The starting design is a 64-residue minibinder with three helices, set against a CdiI immunity protein domain-containing protein from an Acetobacteraceae bacterium.

Target sequence: MSKMSLTKLRSWEKRFPELCHFLRCYLNNMIFEELDQGETTEEITILMVQNQFRTYSKKVLEQLSELIALIKKGKIDANQFLKEIWSEKLYEYNHISTLEWFEIIEKILKENVPKRKKDPLDPDDFED

Starting design: MTEEEYKKLIKKVAKEIAEMEKNPKKRRKGFIKLIRFNAYLYSKGEDYDKLYEEFIKELKKLLQ

Modelled complex:
């Protein structure tokens, strides 16, 4: 991993922090393959909304909508963006474009983020 | 928490998730636990990148 490559990642993380985190941590082929996922992108996104802070989920949606707009304007290449944040589209979605994949995620977020009423974090799960 | 306390917690949680992965009926619960632990680590802010890398490294080791 080069210094220049890390600089690009950090630049994107400054602009789209929660979106980059979501894509790298939850929609990562390495995690998907290792956890033997019956889950689709839609199911993973719903589970994230149900189990992550509401402010985080709202920020993922806001940042994704901005990214989609920039891709549609030709200012960002969707595949290059994923490459620069050290991620990739899940293999099962190779039959559709990365923009189409992002639009699936955005649709699910728009349907589910407004329905979240409370944060799911329980300190007892991790701290004694 | 100290860095050493976080390392112990990371190993514990990664082990619990890996054990859930072995049981098909618990895989969704394991993934939910992963999401919630990442939410916890993200809330710590200042050390998140390092803590996440340690967690994923440990989890990958246990899933192999």
């Amino acid at each position: 991993m080069s210094k220049m490559s890390l600089t690009k990642l950090r630049s994107w993380e400054k602009r789209f922090p929660e979106l980059c985190h979501f894509l790298r941590c939850y929609l990562n082929n390495m995690i998907f393959e290792e956890l033997d996922q019956g889950e689709t992108t839609e199911e993973i996104t719903i589970l994230m909304v149900q189990n992550q802070f509401r402010t985080y989920s709202k920020k993922v949606l806001e940042q994704l909508s901005e990214l989609i707009a920039l891709i549609k304007k030709g200012k960002i290449d969707a595949n290059q963006f994923l490459k620069e944040i050290w991620s990739e589209k899940l293999y099962e979605y190779n039959h559709i474009s990365t923009l189409e994949w992002f639009e699936i995620i955005e649709k699910i977020l728009k349907e589910n983020v407004p329905k979240r009423k409370k944060d799911p974090l329980d300190p007892d799960d991790f701290e004694d | 928490m100290t860095e050493e306390e976080y390392k112990k917690l990371i190993k514990k949680v990664a082990k619990e998730i890996a054990e859930m992965e072995k049981n098909p009926k618990k895989r969704r619960k394991g993934f939910i636990k992963l999401i919630r632990f990442n939410a916890y680590l993200y809330s710590k802010g200042e050390d998140y990148d390092k803590l996440y890398e340690e967690f994923i490294k440990e989890l990958k080791k246990l899933l192999q």

Binder helix 2 supplies most of the interface, lying across target Tyr26, Leu47, Asn51 and Phe53. Helix 1 reaches target Leu35 and Phe126, while helix 3 runs past target His21, Cys25 and Ile31. All structures and binding effects here are computed, and experiments might disagree. Each step mutates the working design, the best so far, and is compared with it.

Q: What does R28F do in binder helix 2?

A: Predicted affinity decreases. Arg28 only grazes target Glu39 and Leu47, and the phenylalanine variant cannot be placed reliably. A flexible, charged side chain may suit this partly acidic edge better than a ring, but the contacts do not settle it.

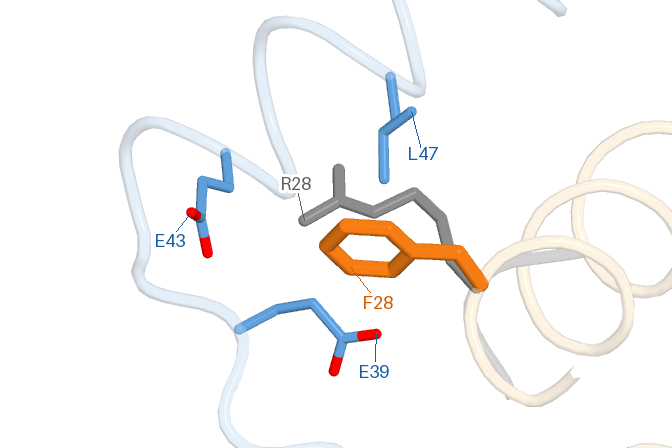
R28F near target Glu39, Glu43 and Leu47, with the old side chain gray, the new one orange and target residues blue. Throughout, dashed lines are the polar contacts of just the one model drawn; the discussion ignores those that don't recur across predictions.

Q: How does D49M, in helix 3, fare?

A: The modelled interface improves. Asp49 has no lasting partner, whereas Met49 rests against target Glu13. Replacing a negative charge near a glutamate with a longer, neutral chain probably helps, even though binder Tyr48 loses its hydrogen bond to target His21. D49M joins the working design.

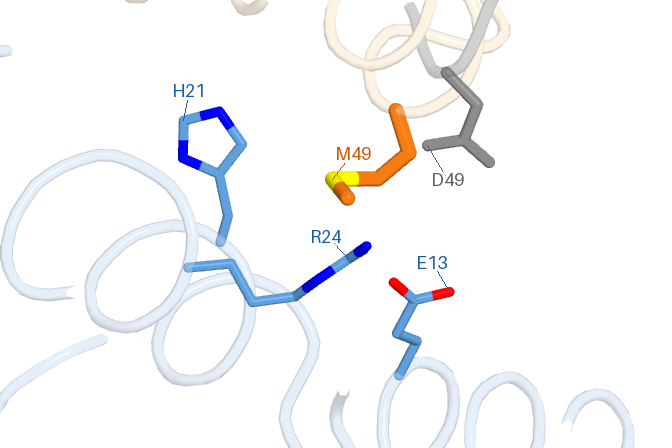
D49M with target Glu13, His21 and Arg24.

Q: What happens with A39Q in helix 2?

A: A large predicted loss follows. Like Ala39, the glutamine touches target Gln52 and Phe53, and it adds a hydrogen bond to the Phe53 backbone. However, binder Ser43 loses contact with that same residue, suggesting that the longer side chain disturbs a close fit. Alanine stays.

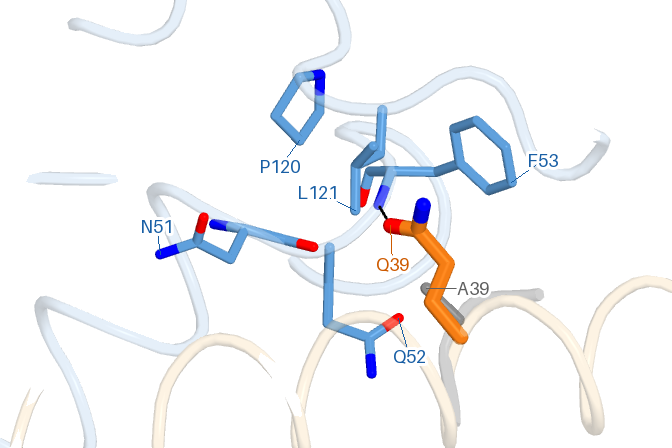
A39Q with target Asn51, Gln52 and Phe53.

Q: What comes of E46K, in the loop between helices 2 and 3?

A: It scores about level with the working design. Neither glutamate nor lysine holds a contact with the target, which likely explains why reversing the charge matters little. The mutation is not kept.

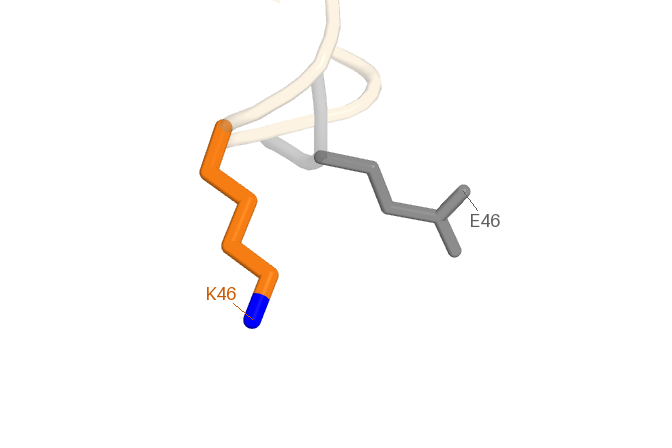
E46K, with no target residue near enough to draw.

Q: What is the effect of N38R in helix 2?

A: The variant is expected to be a much weaker binder. Asn38 nestles against target His21 and Tyr26, while the arginine variant has no trustworthy bound arrangement. The site may be too tight for a long, charged chain.

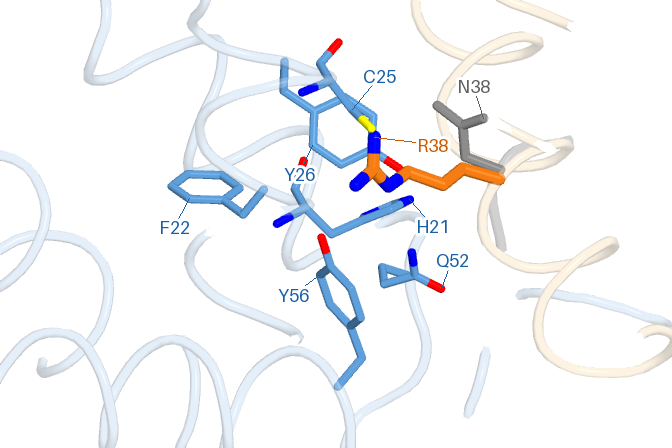
N38R laid onto the earlier design's pose, with target His21, Cys25 and Tyr26.

Q: How does V13R + L62A, in helices 1 and 3, turn out?

A: Predicted affinity increases. Val13 lies against target Phe126, whereas Arg13 forms a salt bridge with Asp128 at the end of the target's acidic tail. Binder position 62 has no regular target contact before or after. Elsewhere, binder Asn38 gains a hydrogen bond to target His21, while Lys33 and Phe37 ease away from target Phe126. The charge pairing is a plausible cause, but neither mutation is tested alone. Both are carried forward.

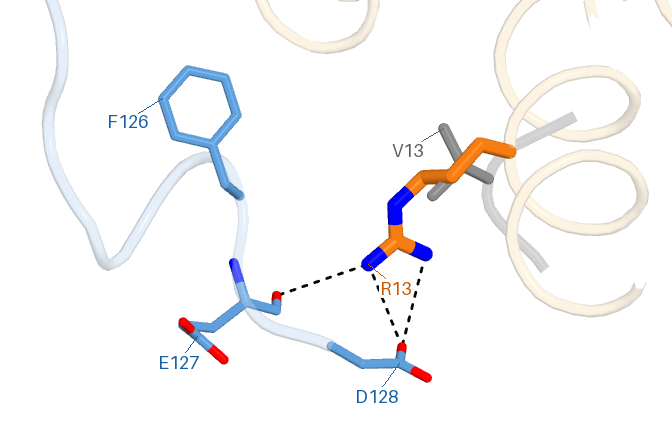
V13R with target Phe126, Glu127 and Asp128.

Q: What does A39Q do on this updated design?

A: It scores below the working design. Gln39 keeps the alanine's neighbours, target Gln52 and Phe53, this time without the backbone hydrogen bond. A predicted loss on both backgrounds suggests that space here is limited.

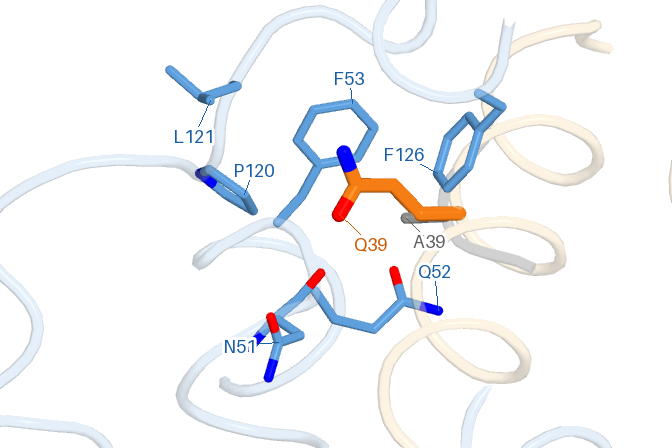
A39Q on the updated design, with target Gln52, Phe53 and Leu121.

Q: And Y48P, near the start of helix 3?

A: Predicted affinity is essentially unchanged. Tyr48 only brushes target Pro17 and Glu18, and proline similarly skims His21, although the binder shifts position. The ring seems to contribute little, and proline is often tolerated in a helix's first turn. The working design retains tyrosine.

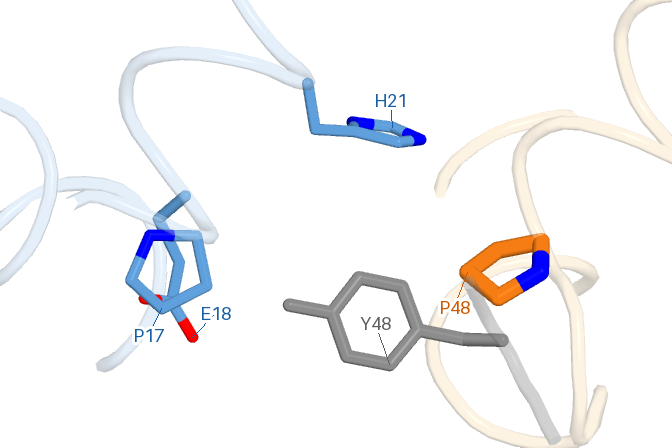
Y48P with target Pro17, Glu18 and His21.

Q: Where does Y40R, in helix 2, lead?

A: The modelled interface deteriorates sharply. Tyr40 leans on target Phe126, and arginine trades that aromatic contact for a salt bridge with Glu127. Binder Arg27 and Asn38 also lose hydrogen bonds to the target. An exposed charge pair apparently cannot replace the ring's fit.

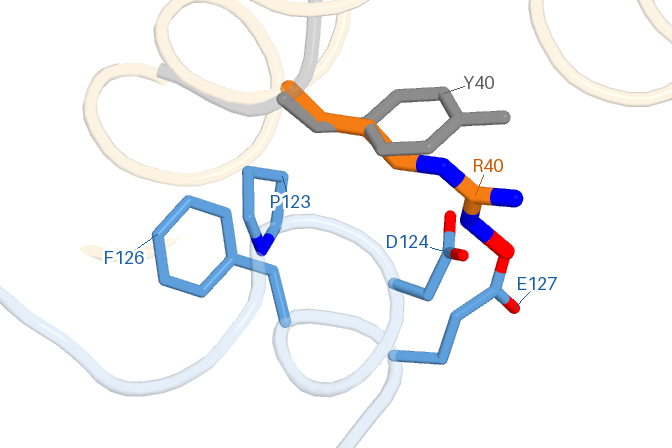
Y40R with target Pro123, Phe126 and Glu127.

Q: What about R36E + Y52M, in helices 2 and 3?

A: The pair scores far below the working design. Arg36 hydrogen-bonds to target Asn51 and forms a salt bridge with Asp125; glutamate does neither and could be repelled by the acidic tail. Tyr52 hydrogen-bonds to target Glu13 and sits against His21 and Cys25, whereas methionine just reaches Ile31. Either mutation, or both, could be responsible.

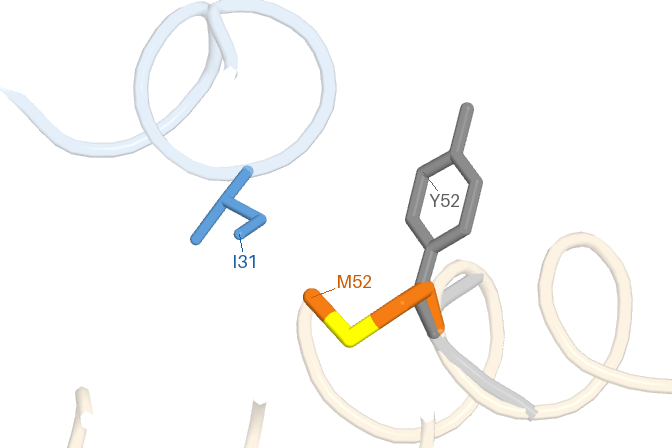
Y52M near target Ile31, with the old binder laid onto the new pose.

Q: What is the result of A39Y in helix 2?

A: Predicted affinity decreases steeply. Tyrosine adds target Tyr56 to the alanine's contacts with Gln52 and Phe53, but the binder moves. Its Ile35, Asn38 and Tyr42 lose their packing against target Asn51, His21 and Glu18, respectively. As with glutamine, extra bulk seems to unsettle the neighbours.

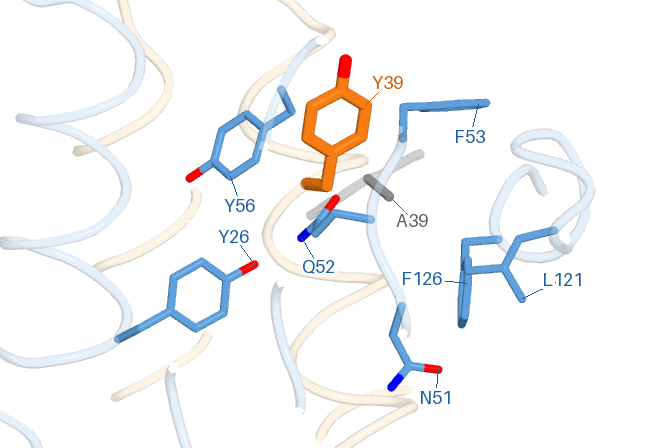
A39Y with target Gln52, Phe53 and Tyr56.

Q: How does F37L + E53D, in helices 2 and 3, compare?

A: It brings a large predicted loss. Phenylalanine and leucine at binder position 37 both make only glancing contact with target Phe126. Glu53 forms a salt bridge with target Arg24, despite lying near the like-charged Glu13, and the shorter aspartate reaches neither. The missing bridge may matter, as may altered packing within the binder, but this step cannot separate them.

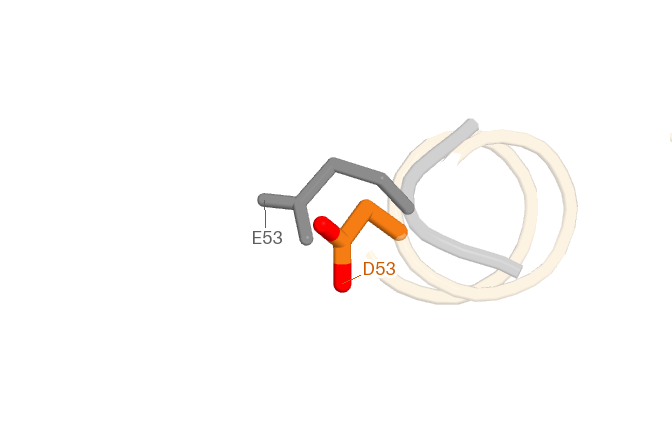
E53D with the old binder laid onto the new pose and no target residue near enough to draw.

Q: What follows from E21L in helix 1?

A: This variant is expected to be a stronger binder. Glu21 by now hardly meets target Leu35, whereas leucine settles against it, and binder Arg27 gains packing with target Gln37. A nonpolar partner probably suits Leu35 better than a charged one. E21L enters the working design.

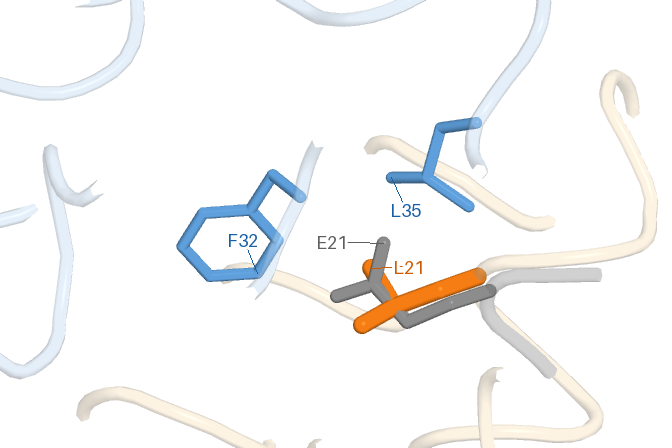
E21L with target Phe32 and Leu35.

Q: What does L34A do in helix 2?

A: The modelled interface deteriorates greatly. Leu34 fits against the rings of target Tyr26 and Phe32, which alanine is too short to reach. The mutation likely leaves a gap in a hydrophobic patch.

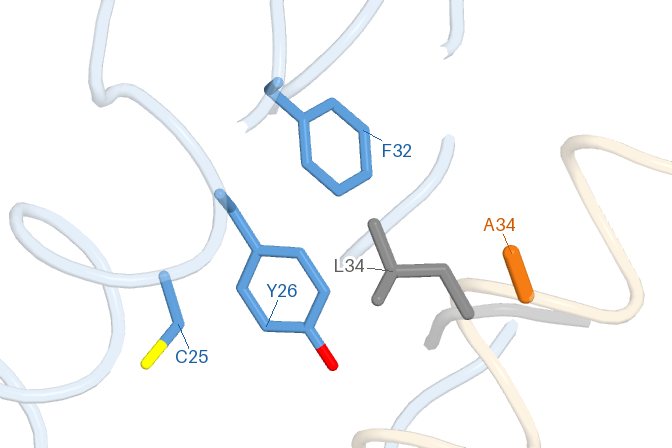
L34A with target Cys25, Tyr26 and Phe32.

Q: How does K12W fare in helix 1?

A: There is no clear predicted gain or loss. Lys12 has no consistent target partner, and tryptophan merely grazes target Asp128. The large ring seems to find little to bury itself against, and it is not adopted.

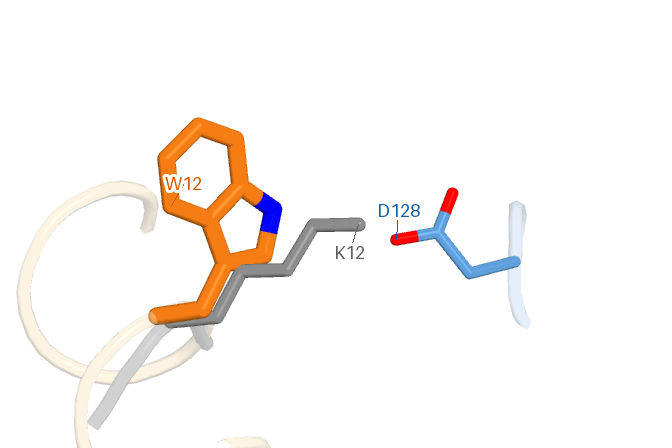
K12W with target Asp128.

Q: What happens with L59A in helix 3?

A: Predicted affinity decreases substantially. Leu59 covers target Ile31 and Phe32, and alanine touches neither. Binder Leu21 also loses its contact with target Leu35, suggesting that Leu59 supports the fit along this nonpolar stretch. Leucine stays.

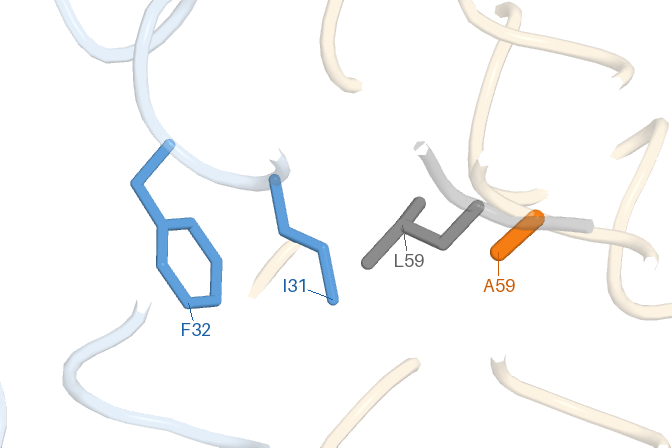
L59A with target Ile31 and Phe32.

The best design overall carries V13R + E21L + D49M + L62A. It scores far above the starting design, and its interface is predicted with confidence.

Final design: MTEEEYKKLIKKRAKEIAEMLKNPKKRRKGFIKLIRFNAYLYSKGEDYMKLYEEFIKELKKALQ

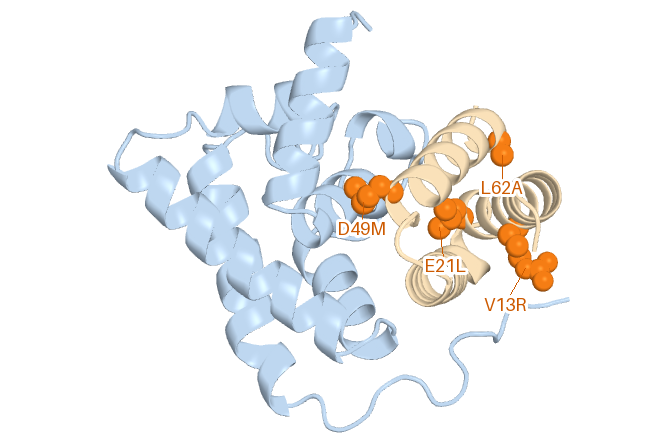
The whole final complex, with the target pale blue, the binder pale orange and side chains that differ from the start shown as orange spheres.

The predictions favor full-sized hydrophobic side chains over target Tyr26, Ile31, Phe32 and Leu35. Binder Leu34 and Leu59 appear essential there, and Leu21 extends the patch. Binder Phe31, Ile32 and Ile35 also line the modelled interface, though no step tests them. Near target Gln52, Phe53 and His21, compact residues are preferred: alanine at binder position 39 and asparagine at 38.

Around that centre, the models favor tyrosine over arginine at binder position 40 and methionine over aspartate at 49. They also support Arg13 and Arg36 facing the target's acidic tail, Tyr52 beside target His21, and Glu53 reaching target Arg24, although those four positions change only in paired mutations. Binder positions 12, 46 and 48 tolerate the substitutions tried.

The predictions argue against trimming Leu34 or Leu59, enlarging positions 38 or 39, and replacing Arg28 with phenylalanine. A new hydrogen bond or salt bridge is not enough when it comes at the cost of the surrounding fit.